A tryptophan on a helix is the most distinctive feature of this site on endoribonuclease YbeY from the Parcubacteria group. Beside it lie a lysine, a greasy strand surface and several acidic residues, so a binder here has to satisfy both oily and charged neighbors. The binder is a nanobody. All structures and binding outcomes described here are computed, not measured in a laboratory.

Target, YbeY: MHSRFSITNNTSKRIPRAILHRLFSLVSKKRTMEVSLVFLDDRAMRAVNKKWHKYDRQTNVLAFLLDALTGEIVINPYEAEREAKRVGESYTRRVAYLFSHGLLHLYGHDHKTEKDGKKMEKEEQNILNHIYGV
Starting nanobody: QVQLQESGGGLVQAGGSLRLSCAASGNISSSNSRGWYRQAPGKEREFVAGISRGGITNYADSVKGRFTISRDNAKNTVYLQMNSLKPEDTAVYYCAVKRSFLLETPENVRYWGQGTQVTVSS

Predicted complex (target, then binder):
């Protein structure tokens, strides 16, 4: 049996692997898609952004549906930490949010309309509430 | 255990063409991305081309427009068509199974082939 989830850290920053694995198990339990999560620094994230021209960009997370069975999510943990500080949130919680956001995008959620955005935000909150016990 | 076997290398004159093949055996996830890297004498191993399971491709700037990566999932084989070859393309070429499609660094490679020599003469 081959694992459906992998994490690659191409940075020097610590990442919360245990929480990310729990999050994947929660959100993706009914899915067969293989997901690769990659952490990149500012320079590498900019290069990926420039090369692939994704229109739905968060400055610190990208989601790529490579085919029907495979997706990649890229997170900039340094920008995640900067955001966490600005809004008074823990680094770990911000990373968990970004990963949830990427997974929902791979699974067909979006926020292009106000209704779709509110639906996605509600699902993201439900995921975080479950992981953090609230 | 995964084994990768390159073939198709050799000696060719500048301006010529070669087609490299890489057959994979063993337990490779069908979702893995594949790639080609090369190493010239005295230089570090560098990214040449990558391909996702679904056929999305990525190329190093130095080979764009001249090289084409492709795959045959039924045969578990990837190819590198190399046209308009230059002496600067002389290197050992390695096929690879990549951990991530997006990452080009050699540290992202999970499995390497043994390599095939490509020599481009003036």
């Amino acid at each position: 049996m081959h694992s459906r989830f992998s994490i690659t850290n191409n940075t020097s920053k610590r990442i919360p692997r245990a929480i990310l694995h729990r999050l994947f198990s929660l959100v993706s339990k009914k899915r067969t898609m293989e997901v690769s999560l990659v952490f990149l620094d500012d320079r590498a994230m900019r290069a990926v952004n420039k090369k692939w021209h994704k229109y739905d960009r968060q400055t610190n997370v990208l989601a790529f549906l490579l085919d029907a069975l495979t997706g990649e999510i890229v997170i900039n943990p340094y920008e995640a930490e900067r955001e966490a500080k600005r809004v008074g949130e823990s680094y770990t919680r911000r990373v968990a949010y970004l990963f949830s956001h990427g997974l929902l995008h791979l699974y067909g959620h979006d926020h292009k309309t106000e209704k779709d955005g509110k639906k996605m935000e509600k699902e993201e909150q439900n995921i975080l509430n479950h992981i953090y016990g609230v | 255990q995964v084994q990768l076997q390159e073939s198709g290398g050799g000696l060719v004159q500048a301006g010529g063409s070669l087609r490299l093949s890489c057959a994979a055996s063993g337990n490779i996830s069908s979702s893995n991305s594949r790639g080609w890297y090369r190493q010239a004498p005295g230089k570090e191993r560098e990214f040449v081309a990558g391909i996702s399971r679904g056929g999305i491709t990525n190329y190093a700037d130095s080979v764009k427009g001249r090289f084409t990566i492709s795959r045959d999932n039924a045969k578990n084989t990837v190819y590198l068509q190399m046209n308009s070859l230059k002496p600067e393309d002389t290197a050992v070429y390695y096929c690879a199974v990549k951990r991530s499609f997006l990452l080009e660094t050699p540290e992202n490679v999970r499995y390497w082939g043994q390599g095939t020599q490509v020599t481009v003469s003036s």

Numbering runs sequentially along each chain, so it differs from the usual antibody schemes. The tryptophan is the target's W52, next to K51; F64 and L66 supply much of the greasy surface, and E34, D67 and E72 the negative charge.

The starting nanobody is the first reference. In its CDR3, F101 rests against the target's W52 and L66, and its backbone hydrogen-bonds to E72. L102 sits against W52, F64 and E72, L103 covers V38 and L40, S100 hydrogen-bonds to E72, and E104 forms a salt bridge with K51. In CDR2, I56 touches W52 and L66, N58 hydrogen-bonds to K51 and lies against W52, and the backbone of G54 hydrogen-bonds to D67. Each candidate below changes the current reference, and a better-ranked candidate replaces it.

The first candidate carries two CDR2 substitutions, G to R at position 54 and I to L at position 56. It underperforms the reference in silico, which stays in place. R54 gains a salt bridge with the target's E34 and contact with L69, but the backbone hydrogen bond to D67 is gone. L56 keeps L66 and loses W52. The new charge pair apparently does not repay those losses, though the two substitutions cannot be judged separately.

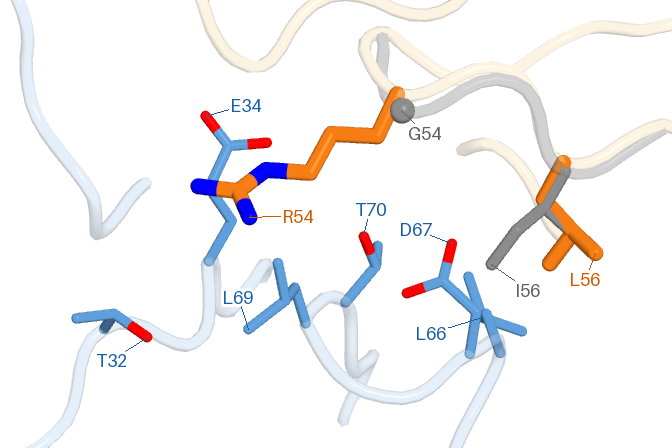
Substitutions G54R and I56L, with the old side chains gray, the new ones orange and the target's residues, including E34, L66 and D67, blue. These views use one predicted model apiece and draw its polar contacts as dashes; the discussion ignores those that don't recur across predictions.

The next candidate combines I to F at position 56 with N to Y at position 108, in CDR3. The pair is computed to be unfavorable, and the reference is kept. F56 still meets the target's L66 but not W52, while Y108 reaches A44. The whole binder shifts: R53, R99 and L102 pick up contacts, but N58 loses its hydrogen bond to K51, and F101 loses both W52 and its backbone bond to E72. The larger ring at position 56 may help push the binder out of place, but Y108 could equally be responsible.

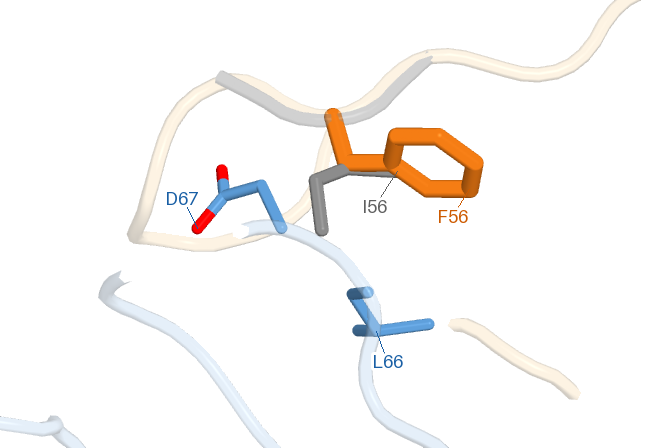
Substitution I56F, shown near the target's L66 and D67.

Two neighboring CDR1 residues change in the next candidate, S to P at position 30 and S to I at position 31. Predicted affinity increases, and this candidate becomes the reference. Before, S30 has no steady contact and S31 only grazes the target's E34. Now P30 rests against E34, and I31 reaches R4, F5, E34, V35 and S36. The backbone of L102 also gains a hydrogen bond to E72. A likely reason is that greasy side chains cover a surface the serines leave mostly open; the pair shares the credit.

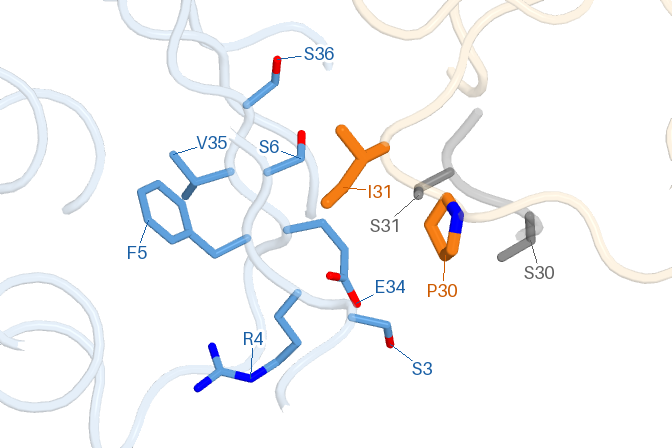
Substitutions S30P and S31I, beside target residues R4, F5, E34, V35 and S36.

A single substitution follows, R to H at position 53 in CDR2. The predicted effect is close to neutral, and the reference does not change. Both R53 and H53 make only slight contact with the target's D67, which probably explains why so little changes. S29 gains a hydrogen bond to E34, with no visible benefit to the ranking.

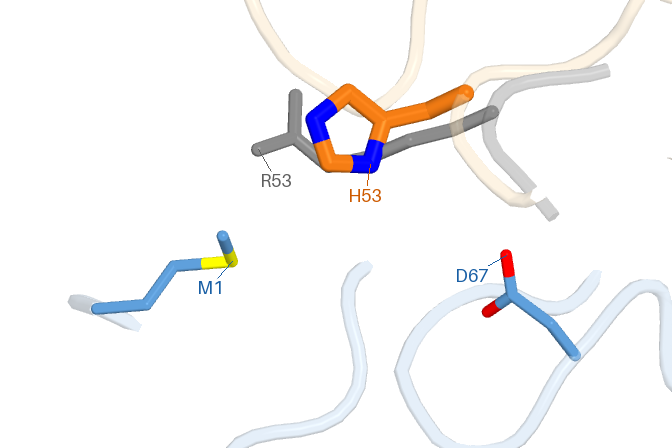
Substitution R53H, with the target's M1 and D67.

The next candidate changes L to E at position 102, in the middle of CDR3. It is far inferior by the score, and the reference holds. L102 lies against the target's W52, F64 and E72; with E102, the model no longer finds a placement it can trust. Putting a charged side chain where a greasy one sat is the probable cause.

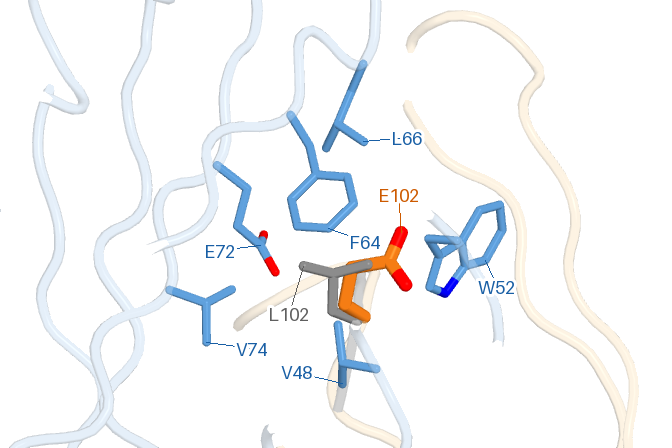
Substitution L102E, near the target's V48, W52, F64, L66, E72 and V74.

Position 54 returns alone, this time G to E. Predicted affinity decreases, so the reference remains. The backbone hydrogen bond to the target's D67 disappears, and E54 instead lies close to that same acid. I56 also loses W52. Repulsion between two negative charges probably contributes.

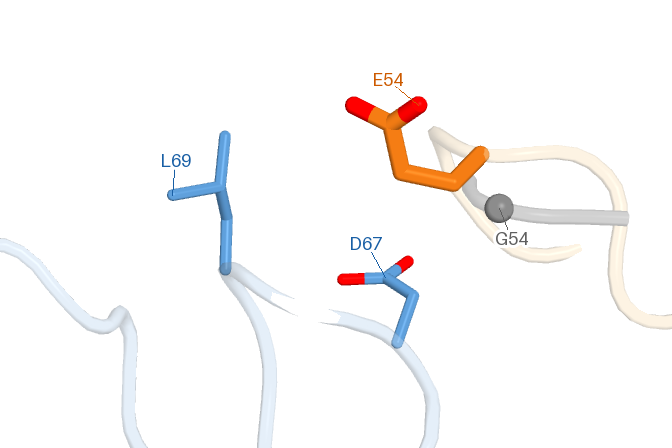
Substitution G54E, facing the target's D67 and L69.

Three substitutions arrive together: G to F at position 54, N to T at position 58 and R to K at position 99. The combination underperforms by a wide margin in silico, and the reference is retained. It puts at risk the G54 backbone bond to the target's D67 and N58's contacts with K51 and W52; R99 had only light contact with T8 and S36. With no reliable pose, the contacts cannot say which substitution does the damage.

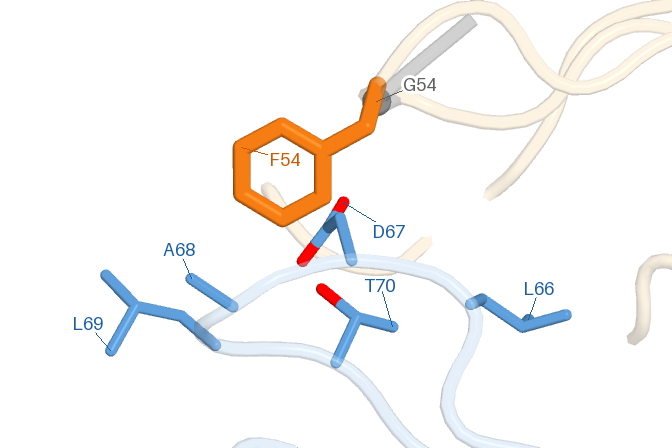
Substitution G54F, near the target's L66, D67, A68, L69 and T70.

The next candidate takes P to S at position 30, N to F at position 58 and L to K at position 102. Its predicted effect is strongly negative, and the reference stands. P30 had touched the target's E34, N58 had held K51 and W52, and L102 had covered W52 and F64. The modelled placement is again too uncertain to read. Losing the greasy L102 is a plausible contributor, but the three changes are not separated.

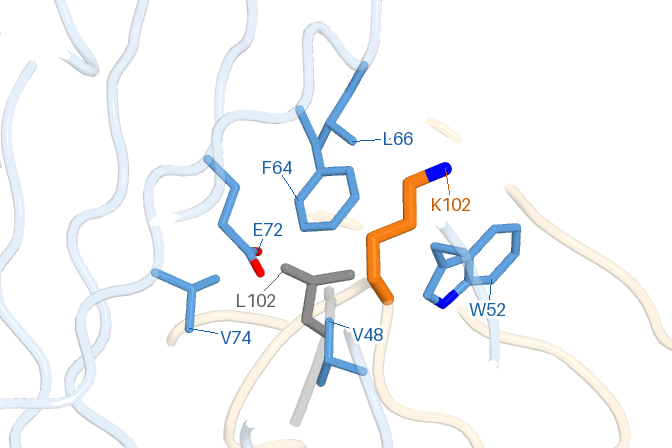
Substitution L102K, near the target's V48, W52, F64, L66, E72 and V74.

Two smaller changes come next, I to L at position 31 and I to V at position 56. Together they are computed to be unfavorable, and neither is carried forward. L31 still meets the target's F5 and E34 and adds S6, but drops R4, V35 and S36. V56 loses W52 and only brushes L66, and the backbone bond from L102 to E72 goes too. Even a modest change of greasy shape seems to cost contact here.

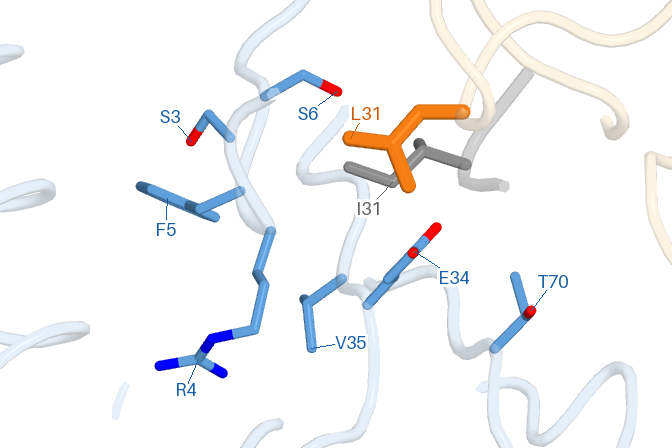
Substitution I31L, beside the target's R4, F5, S6, E34 and V35.

F to K at position 101 is tested by itself. The candidate is far inferior by the score, leaving the reference untouched. F101 lies against the target's W52 and L66, with a backbone hydrogen bond to E72, and no dependable pose survives its replacement. Lysine could attract E72, but it cannot replace an aromatic ring against W52, which is probably the larger loss.

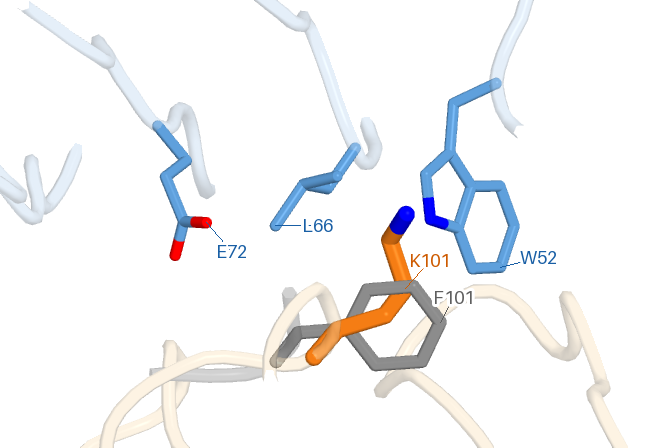
Substitution F101K, facing the target's W52, L66 and E72.

The next candidate joins S to L at position 29, N to I at position 58 and E to Y at position 104. Predicted affinity decreases, and the reference continues. L29 makes only slight contact with the target's E34. I58 lies against K51 and W52 but lacks the hydrogen bond to K51, and Y104 gives up the salt bridge with that lysine. Weaker polar pairing with K51 is a reasonable explanation, shared between positions 58 and 104.

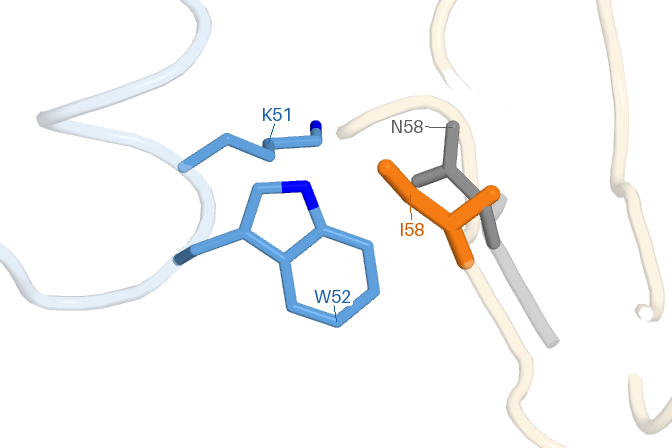
Substitution N58I, next to the target's K51 and W52.

S to F at position 52, G to S at position 54 and S to E at position 100 are combined next. The set is computed to be highly unfavorable, and the reference is unchanged. S52 had touched the target's L66 only lightly, while G54 and S100 had hydrogen-bonded to D67 and E72. No trustworthy pose emerges. A negative charge at position 100, close to E72, may be part of the problem.

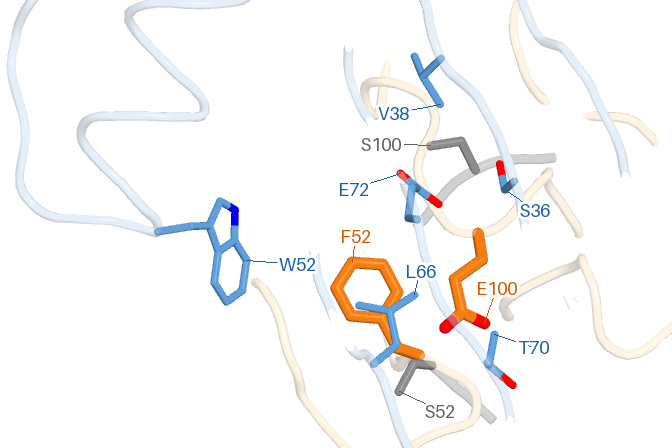
Substitutions S52F and S100E, among the target's S36, V38, W52, L66, T70 and E72.

Another trio follows: N to Q at position 58, S to N at position 100 and L to G at position 102. This candidate is inferior by the score, and the reference persists. The binder settles differently. Q58 now lies against the target's T8, N100 hydrogen-bonds to S6, E34 and the backbone of V35, and G102 has only faint contacts. N100's new bonds evidently do not compensate, perhaps because glycine has no side chain to cover W52 and F64.

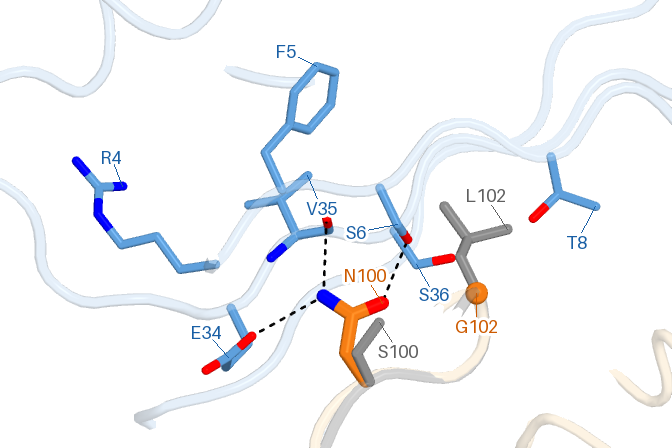
Substitutions S100N and L102G, near the target's S6, T8, E34, V35 and S36.

The next candidate brings S to Y at position 29, R to T at position 53 and I to S at position 56. It outperforms the reference in silico and replaces it. Y29 makes no more than light contact with the target's S3, as S29 did. T53 hydrogen-bonds to E34. S56 gives up W52 but hydrogen-bonds to D67 and to the backbone of L66, and its own backbone bonds to D67. P30 moves from E34 to S3, F5 and S6, while I31 loses V35 and S36. Small polar side chains seem to suit this polar edge, though the gain belongs to the set.

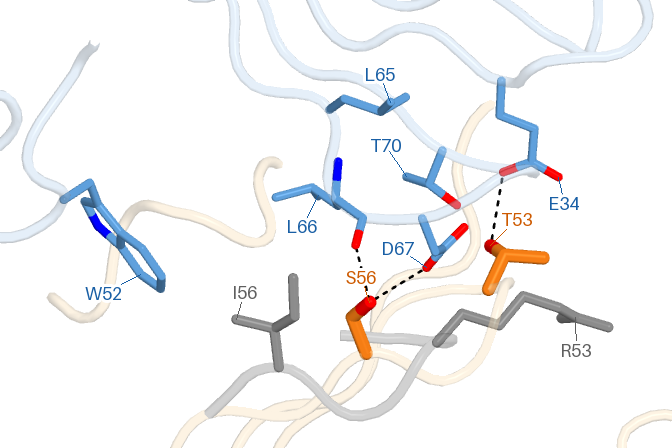
Substitutions R53T and I56S, with the target's E34, W52, L66 and D67.

S to F at position 33, in CDR1, is tried alone. The predicted effect is positive, and F33 joins the reference. S33 has no steady contact, whereas F33 rests against the target's S36, L66 and T70. G54 regains its backbone hydrogen bond to D67, while I31 loses S6, S52 loses T70, and S56 loses its side-chain bond to D67. The ring probably earns its place by filling space that serine leaves empty.

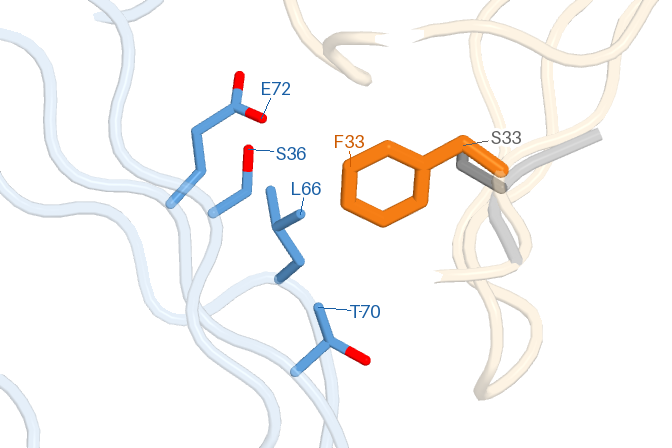
Substitution S33F, beside the target's S36, L66, T70 and E72.

Three larger side chains come together: G to Y at position 54, S to Y at position 100 and E to W at position 104. The candidate falls far below the reference in silico, and the reference is kept. At stake are the backbone bond to the target's D67, the hydrogen bond to E72 and the salt bridge with K51. The model offers no firm pose, but tryptophan at 104 cannot supply the negative charge that pairs with K51.

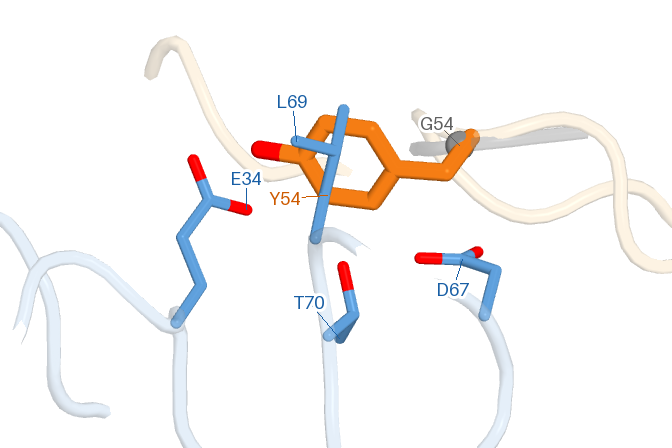
Substitution G54Y, near the target's E34, D67, L69 and T70.

The next candidate reverses two earlier changes, with I to S at position 31 and S to I at position 56. Predicted affinity decreases sharply, and the reference stays. S31 loses the contacts that I31 makes with the target's E34, V35 and S36. I56 loses the hydrogen bond to the backbone of L66 and only skims that residue. Both positions lose contact, so the result is plausibly a joint one.

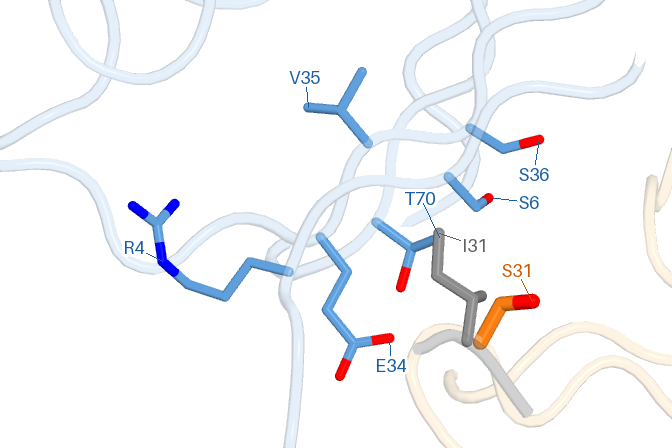
Substitution I31S, beside the target's E34, V35 and S36.

F to Y at position 33 is paired with S to E at position 52. The pair is computed to be strongly unfavorable, and the reference is not replaced. Y33 keeps the target's S36 and L66 and hydrogen-bonds to E72, but loses T70. E52 hydrogen-bonds to T70, yet it gives up the bond S52 makes to D67 and sits close to that acid. Repulsion there is the likelier culprit, although Y33 is not cleared.

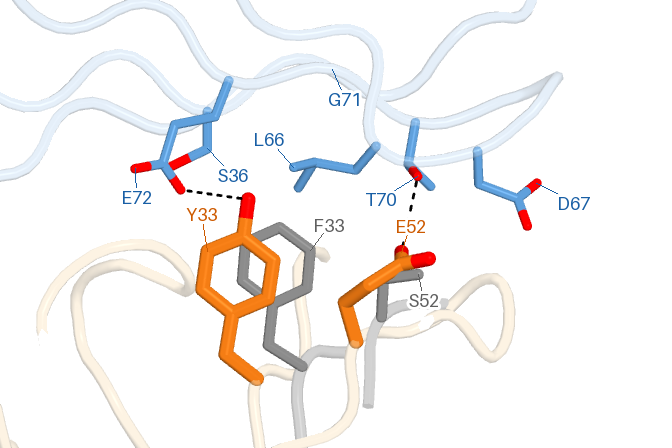
Substitutions F33Y and S52E, near the target's S36, L66, D67, T70 and E72.

The overall best is therefore the reference that gained F33. It carries P30, I31, Y29, T53, S56 and F33, and is predicted to be far superior to the starting nanobody.

Best design: QVQLQESGGGLVQAGGSLRLSCAASGNIYPINFRGWYRQAPGKEREFVAGISTGGSTNYADSVKGRFTISRDNAKNTVYLQMNSLKPEDTAVYYCAVKRSFLLETPENVRYWGQGTQVTVSS

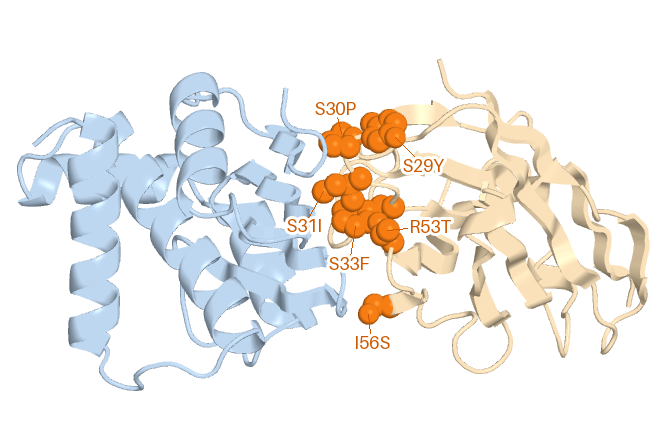
The complete complex, with YbeY pale blue, the nanobody pale orange and the side chains that differ from the start as orange spheres.

The predictions favor a binder that meets this target with a greasy CDR3 core, a polar CDR2 and a CDR1 that adds greasy cover. F101 and L102 are central, lying against the target's W52 with L66 or F64: charge at either position, tested alone, is heavily penalized. Near K51, the predictions favor keeping E104 for its salt bridge, and N58 for its contact with W52; every alternative tried at these positions ranks lower, but always alongside other changes. S100, bonded to E72, carries the same caveat.

In CDR2, glycine at position 54 is best kept, with its backbone bonded to D67. Glutamate there is unfavorable even alone, and the bulkier replacements fare no better in combination. Small polar residues at 52, 53 and 56 can bond with E34, D67 and the backbone of L66, though the benefit of T53 and S56 was seen only jointly. In CDR1, phenylalanine at 33 is favored on its own evidence, while proline at 30 and isoleucine at 31 are supported as a pair. Above all, avoid adding negative charge beside D67 or E72, and avoid giving up greasy contact with W52 for a charged side chain.